# Designing a nanobody against a Haliscomenobacter DUF2147 protein

The target was a DUF2147 domain-containing protein from Haliscomenobacter, possibly just one domain of it.

Target sequence: MKNLLLFAFLLLTSWLAAQNNELSGKWVGVLTQQEGGFRQKYYCELVIQQKGNKITGTTYVSVEKVHAEMAFTGEVNGSVITFKENRIIQYSKLDDMAWCLKWGNLSLRKKGTTWFLEGMWDGQSIYGPCIPGKVFLQKEVPRA

Starting nanobody (VHH): EVQLVESGGGLVQAGGSLRLSCVASGIIFDSVLYAWYRQPPGNERDWVATIILDLTAYADSVKGRFTVSRDNAKNTLYLQMNSLEPEDTATYYCWDFSRDIWGQGTLVTVSS

Structure prediction before any mutation:
């Protein structure tokens, strides 16, 4: 069950940041998958390049010894971004799995000095619709 | 505006064959994934087949009878349907995953 009141508050506090190209950069965290998926939790990186209300970039998702890197495009509307993977860059896989081409809606929020992207993903594999899940990312701070 | 146009549906007796076509118009035929879905009368859309580059996969109910393919020179996705059964009666839709665009559908009716 989602807490709509919590999301509404977080969306209001992050509107101005989305309009100032704050999305560009590297975001790191986890991607989850509901019960019945190949695994429940994956390491996830999202590299975003923002140009106005448009975003492009790459996702990198890994679990155990396998990974997938995809290209995506998307849009920014207020504090919500939408994304859709539309190209496979590279991957490795185990014999009995298939990677999902993903889409999703992520909400931008700020807590202290740290930016987060959180939301849901859905997808399509070669074998049909994927079991969906959630995305939880934190913006990586560059180191000098 | 971009469009996908399905054709090739119709009435066919059980055991027969049809080839459906899905032609991309006004867009580049470059989606990472194309799929066929079908909607039986009074039911939800069901996945039928997927093609990613040269890789294909099929729903269990059509495996061995249906073949998805693509011809990039003609901007066309195909579904070859053999050994048709009355349960295959549905409106068939093609899907451009990358653009999230569906065709308007082509009706296939399989009589017993």
């Amino acid at each position: 069950m989602k807490n709509l009141l919590l999301f509404a508050f977080l969306l209001l506090t992050s509107w101005l940041a989305a309009q100032n190209n704050e999305l560009s950069g590297k975001w790191v965290g986890v991607l989850t998958q509901q019960e019945g998926g190949f695994r429940q939790k994956y390491y996830c990186e999202l590299v975003i390049q923002q140009k106005g209300n448009k975003i492009t970039g790459t996702t990198y998702v890994s679990v155990e010894k396998v990974h997938a890197e995809m290209a995506f495009t998307g849009e920014v509307n207020g504090s919500v971004i939408t994304f859709k993977e539309n190209r496979i860059i590279q991957y490795s896989k185990l014999d009995d799995m298939a990677w999902c081409l993903k889409w999703g809606n992520l909400s931008l929020r700020k807590k202290g000095t740290t930016w987060f992207l959180e939301g849901m993903w859905d997808g399509q594999s070669i074998y049909g619709p994927c079991i969906p899940g959630k995305v939880f990312l934190q913006k990586e701070v560059p180191r000098a | 505006e971009v469009q996908l146009v399905e054709s090739g549906g119709g009435l066919v007796q059980a055991g027969g064959s049809l080839r459906l076509s899905c032609v991309a118009s006004g867009i580049i035929f470059d989606s990472v994934l194309y799929a066929w879905y079908r909607q039986p009368p009074g039911n939800e859309r069901d996945w039928v087949a997927t093609i990613i580059l040269d890789l294909t996969a099929y729903a269990d109910s059509v495996k061995g009878r249906f073949t998805v393919s693509r011809d990039n020179a003609k901007n066309t996705l195909y579904l070859q349907m053999n050994s048709l059964e009355p349960e295959d009666t549905a409106t068939y839709y093609c899907w451009d995953f990358s653009r999230d665009i569906w065709g308007q559908g082509t009706l296939v009716t399989v009589s017993s």

The site comprised target strand residues around K84 to I88, L101 to W103 and Q124, plus the loop from S125 to P129. Numbering is sequential along each chain and follows no antibody scheme. All structures and binding effects here were computed, and confirming them would take experiments.

In each round, a script mutated the best nanobody so far, called the reference.

## CDR3 and CDR2 across the site

Round 1 tried W95->Y in CDR3, where the tryptophan rested against target Q124. Predicted binding was much weaker, and the mutation was dropped. The variant could not be placed reliably on the target, but the larger ring may have provided support that tyrosine could not.

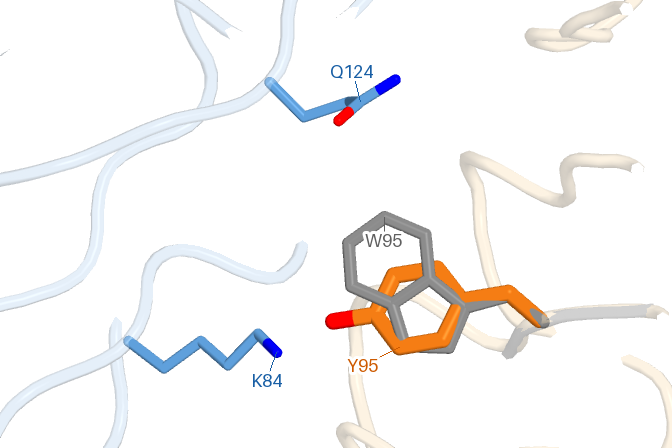
W95->Y is overlaid on the reference pose near target K84 and Q124, with the old side chain gray, the new one orange and target residues blue. Throughout, dashed lines are the polar contacts of just the one model drawn; only those that persist from model to model count as bonds in the text.

Round 2 made I52->Q in CDR2, replacing a contact with target I126. Predicted binding was essentially unchanged, so the reference stayed. The glutamine lay against target I88 instead, and binder S31 and L53 also engaged that residue, while binder V32 lost target N86, I88 and L101. The gains and losses may have cancelled out.

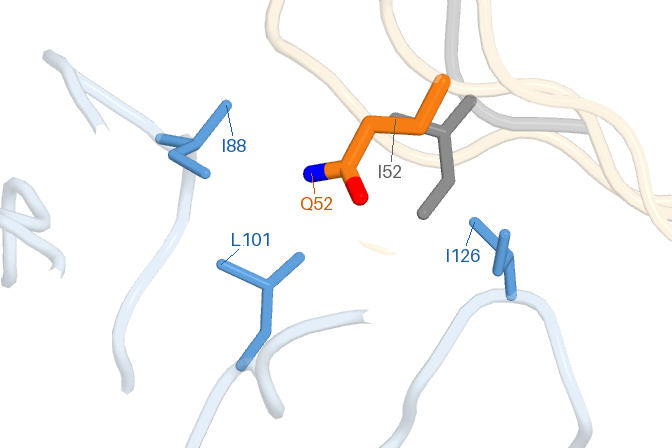
I52->Q is shown with target I88, L101 and I126.

Round 3 combined T50->M and A57->F in CDR2. The threonine touched target I126 and hydrogen-bonded to its backbone, while the alanine sat against target I126 and Y127. The pair was predicted to weaken binding and was discarded. No dependable pose emerged. Losing the hydroxyl or crowding the target loop could each have been responsible.

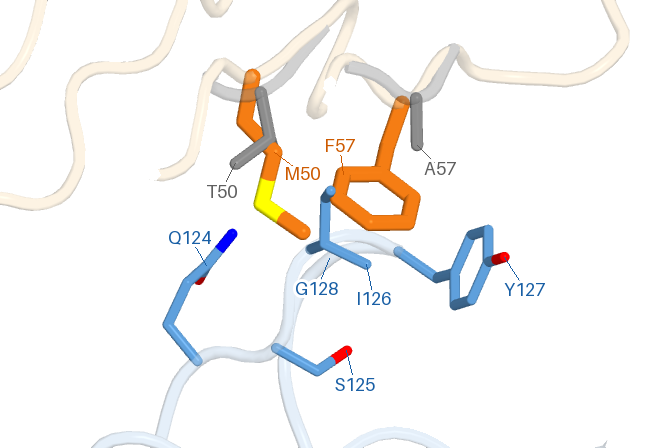
T50->M and A57->F are overlaid on the reference pose beside target Q124 to G128.

Round 4 paired T56->M in CDR2 with D100->Y in CDR3. The original residues only grazed target I126 and K84, respectively. Predicted binding was greatly reduced, and neither mutation was kept. The modelled complex was uncertain, and such slight original contacts did not explain the loss.

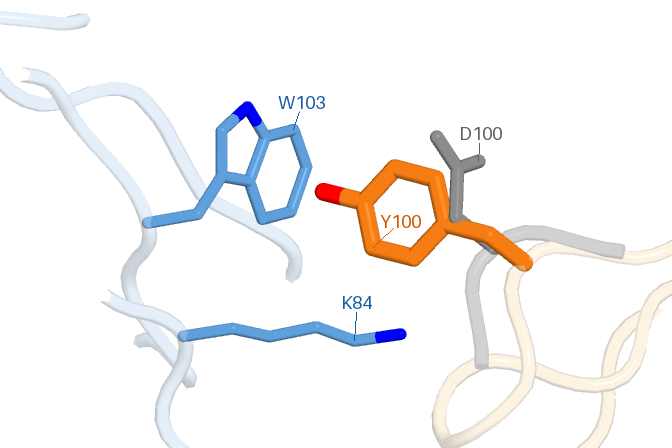
D100->Y is shown with target K84 and W103.

## The target strands and the edge of the site

Round 5 introduced S98->N in CDR3, where serine brushed target K84 and N86. Predicted binding was much stronger, and this variant became the reference. The asparagine settled against target N86 and hydrogen-bonded to its backbone. Its longer side chain probably reached a polar partner that serine could not use.

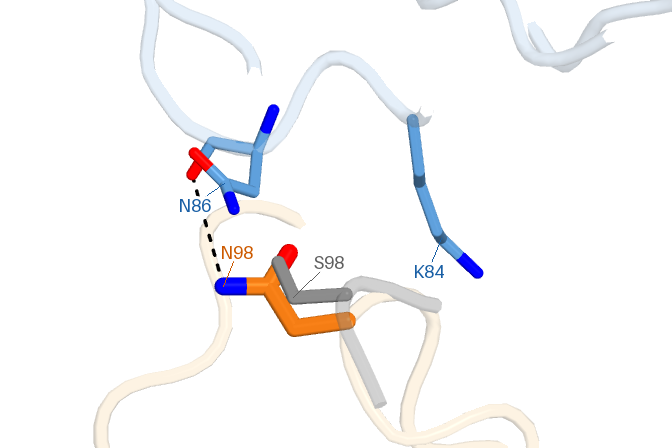
S98->N is shown with target K84 and N86.

Round 6 tested L55->E at a CDR2 position that hardly met target Y91 and I126. The mutation was predicted to be beneficial and was carried forward. Glutamate made the same marginal contacts, so the interface offered no clear explanation.

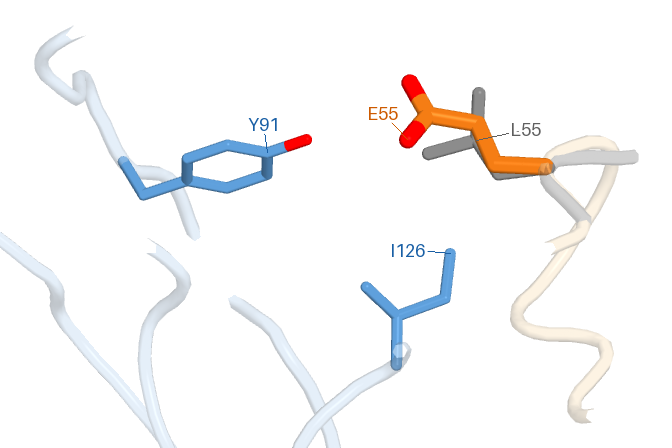
L55->E is shown with target Y91 and I126.

Round 7 brought I52->E together with F97->Y in CDR3. The isoleucine touched target I126. The phenylalanine lay against target K84, L101, W103 and Q124, with a hydrogen bond from its backbone to that lysine. Predicted binding was greatly improved, and both mutations entered the reference.

Binder E52 touched both target I88 and I126. Binder Y97 kept the phenylalanine's contacts and added target E85, including a hydrogen bond to its backbone. Elsewhere, binder Y37 gained target P129 and binder V32 lost target R87. Adding a hydroxyl to an already well-seated ring plausibly helped, but neither mutation was tested alone.

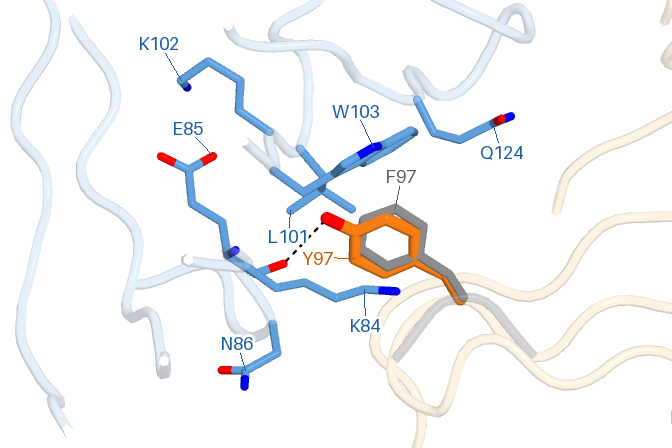
F97->Y is shown with target K84 to N86, L101 to W103 and Q124.

## Side chains facing the target loop and strands

Round 8 made A57->N and W95->N, replacing the alanine beside target I126 and Y127 and the tryptophan on target Q124. Together they were predicted to be strongly deleterious, and the reference stood. There was no trustworthy pose to inspect. Losing the tryptophan was a plausible cause given round 1, though a larger, polar residue against the loop could also have contributed.

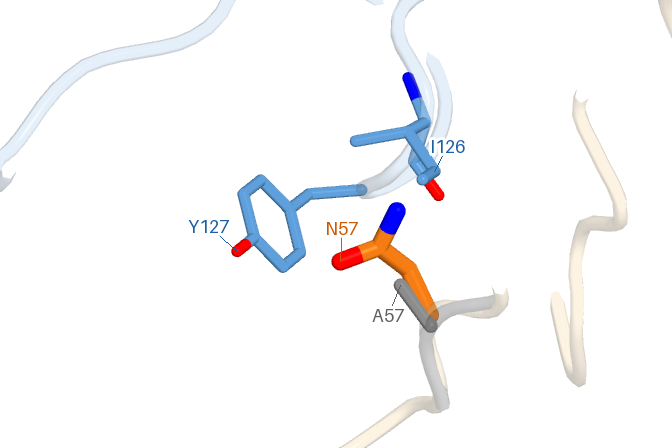
A57->N is overlaid on the reference pose beside target I126 and Y127.

Round 9 tried N98->L, replacing the amide that bonded to the backbone of target N86. Predicted binding was weaker, so asparagine stayed. Leucine still touched target N86 but could not form the hydrogen bond, and binder V32 lost its contact with the same residue. Since leucine and asparagine are similar in size, this suggested that the polar group mattered more than filling the space.

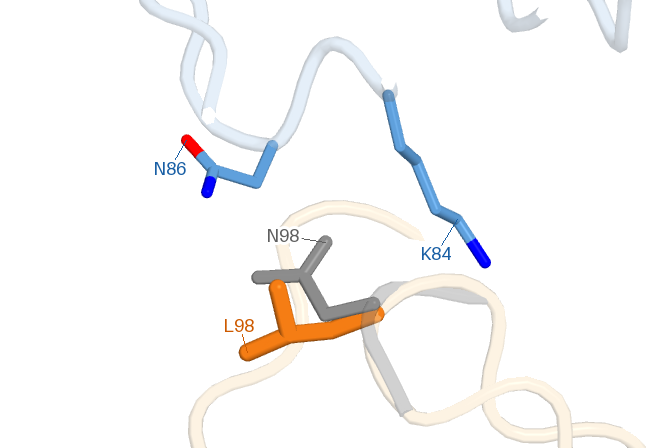
N98->L is shown with target K84 and N86.

In round 10, E52->D shortened the side chain that spanned target I88 and I126. This was predicted to weaken binding and was not retained. Aspartate reached only target I126. With the charge unchanged, glutamate's advantage probably came from its extra methylene, which offered more reach and more surface for the two hydrophobic side chains.

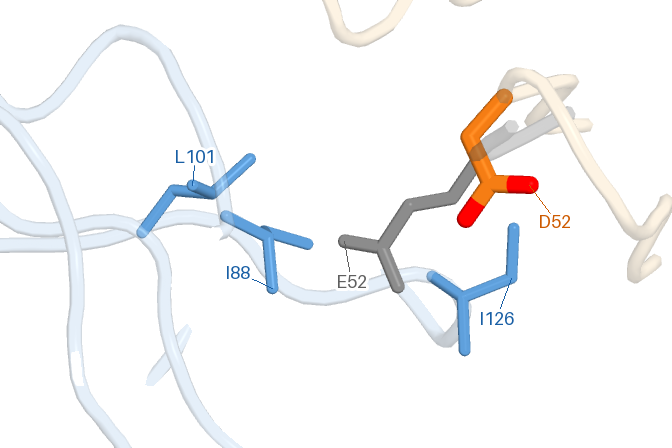
E52->D is shown with target I88, L101 and I126.

## The surface around target L101 and Q124

Round 11 tested Y97->N, removing the ring that contacted target K84, E85, L101, W103 and Q124. Predicted binding was reduced, and tyrosine was kept. Asparagine preserved only the hydrogen bond from its own backbone to target K84, and binder V32 lost target N86. The small amide apparently could not cover the same surface.

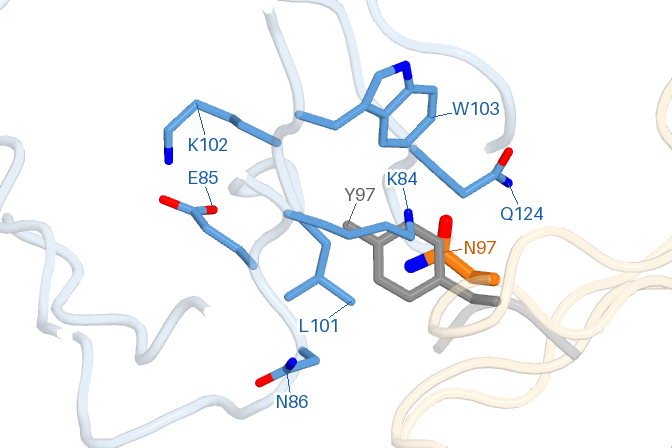
Y97->N is shown with target K84 to N86, L101 to W103 and Q124.

Round 12 made L33->Q in CDR1, where leucine lay against target L101 and Q124. The mutation was predicted to be deleterious and was set aside. Yet glutamine kept both contacts and added hydrogen bonds to target Q124 and the backbone of target S125, so contacts alone did not explain the result. A partly buried amide gives up bonds to water, and the new ones may not have repaid that cost.

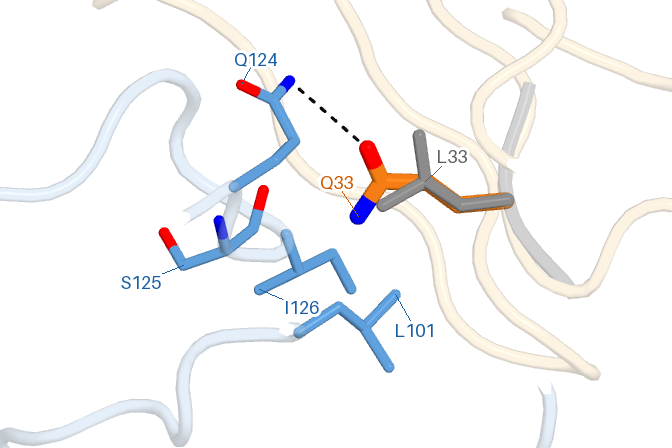
L33->Q is shown with target L101, Q124, S125 and I126.

Round 13 tried Y97->L, replacing the tyrosine that lay across target K84, L101, W103 and Q124 and bonded to target E85. Predicted binding was far weaker, leaving the reference as it was. The variant had no reliable placement. Hydrophobicity alone seemed insufficient, perhaps because a branched side chain cannot reproduce a flat ring.

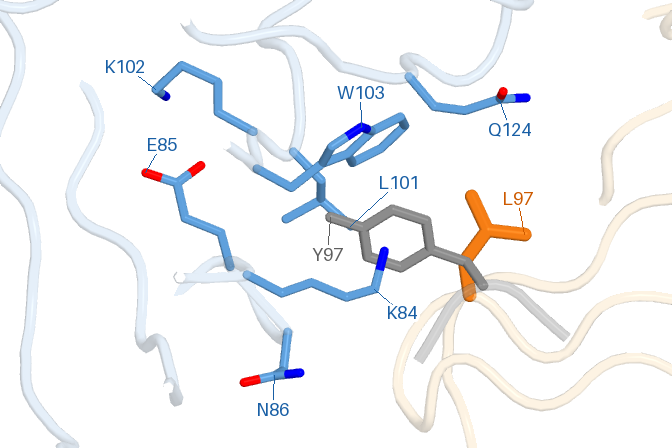
Y97->L is shown with target K84 to N86, L101 to W103 and Q124.

## The CDR2 flank and the CDR3 contact patch

Round 14 restored the starting residue with E55->L, where glutamate only skimmed target I126. The reversal was predicted to be neutral, and glutamate stayed. Leucine made fuller contact with target I126 to no evident benefit. The gain in round 6 may therefore have depended on the surrounding sequence, which had since changed.

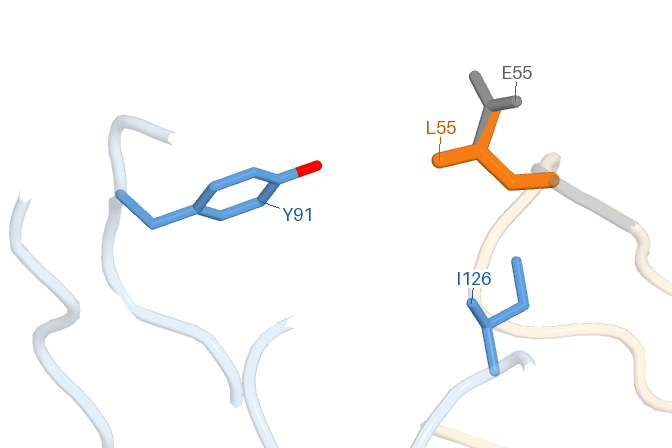
E55->L is shown with target Y91 and I126.

Round 15 shortened the same glutamate at the fringe of target I126 with E55->D. Predicted binding was about the same, and the reference was retained. Aspartate made only glancing contact with target Y91 and I126, consistent with a tolerant position at the rim.

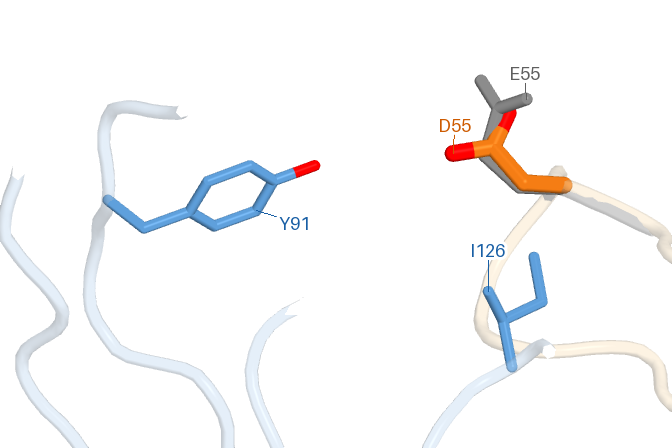
E55->D is shown with target Y91 and I126.

Round 16 introduced Y97->R at the ring contacting target K84, E85, L101, W103 and Q124. This was predicted to weaken binding sharply and was rejected. No convincing complex was obtained. A flexible, positive side chain probably suited this partly hydrophobic patch poorly, especially beside target K84.

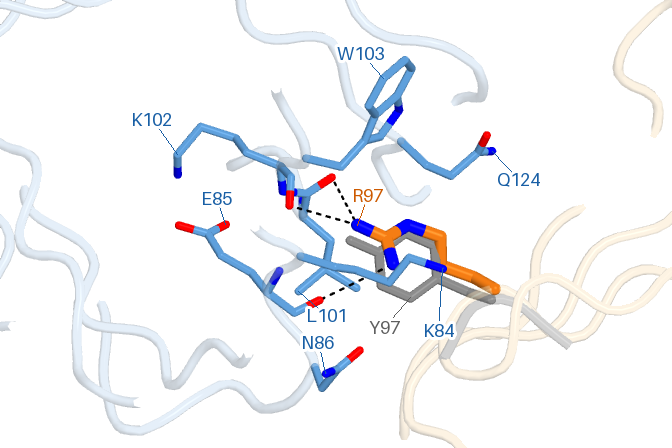
Y97->R is shown with target K84 to N86, L101 to W103 and Q124.

Round 17 combined T56->D and A57->V. The threonine scarcely reached target I126, while the alanine sat against target I126 and Y127. Predicted binding was much weaker, and both mutations were dropped. Aspartate had no consistent target contact, valine kept the alanine's partners, and binder E55 came to rest against target I126. These contacts did not explain so large a loss, though a tight fit for valine or added negative charge near binder E52 and E55 might have contributed.

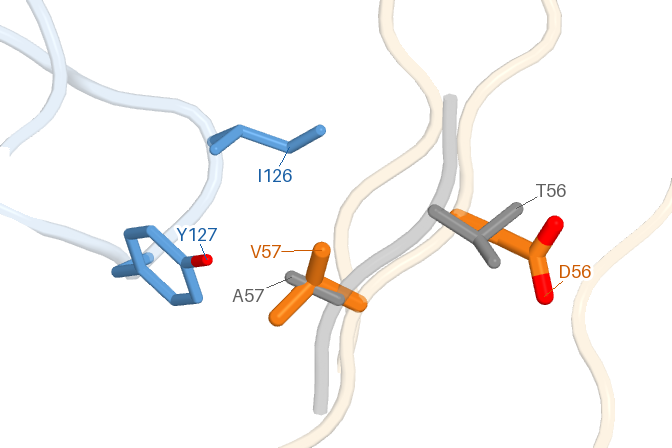
T56->D and A57->V are shown with target I126 and Y127.

## The interface as a whole

The best design was the reference from round 7, carrying I52->E, L55->E, F97->Y and S98->N. Its predicted binding was much stronger than that of the starting nanobody, and its interface was modelled with confidence.

Final sequence: EVQLVESGGGLVQAGGSLRLSCVASGIIFDSVLYAWYRQPPGNERDWVATIELDETAYADSVKGRFTVSRDNAKNTLYLQMNSLEPEDTATYYCWDYNRDIWGQGTLVTVSS

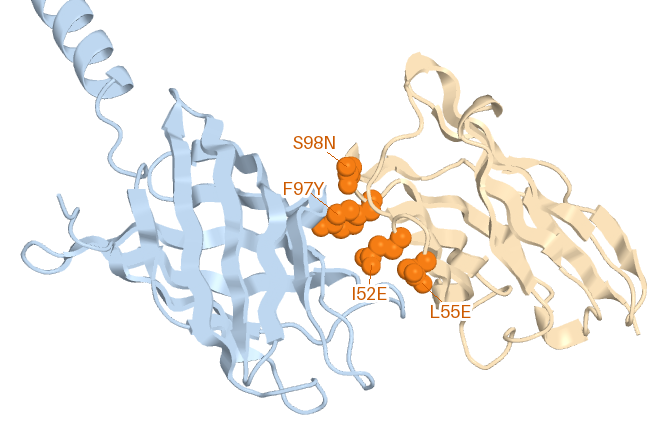
The final complex is shown with the target pale blue, the binder pale orange and the side chains that differ from the start as orange spheres.

Along the target strands, the predictions favored an aromatic ring at binder position 97, with tyrosine also reaching the backbone of target E85, and an asparagine at binder 98 to bond to the backbone of target N86. Beside target Q124, they favored leucine at binder 33 and tryptophan at binder 95. At binder 52, glutamate, long enough to span target I88 and I126, was preferred to aspartate. Binder 55 accepted glutamate, aspartate or leucine in the final background.

Binder T50 and A57 met the target loop, supported by framework residues Y37 and W47, while binder V32 lay on the strands. Those last three were never mutated, so their preferences remained unknown.

The predictions argued against removing the ring at binder 97, losing the hydrogen bond at 98, shrinking 95, or putting glutamine at 33 for the sake of extra hydrogen bonds. They also suggested keeping binder T50, T56, D100 and a small residue at 57, although these were only changed in pairs and their individual roles stayed uncertain.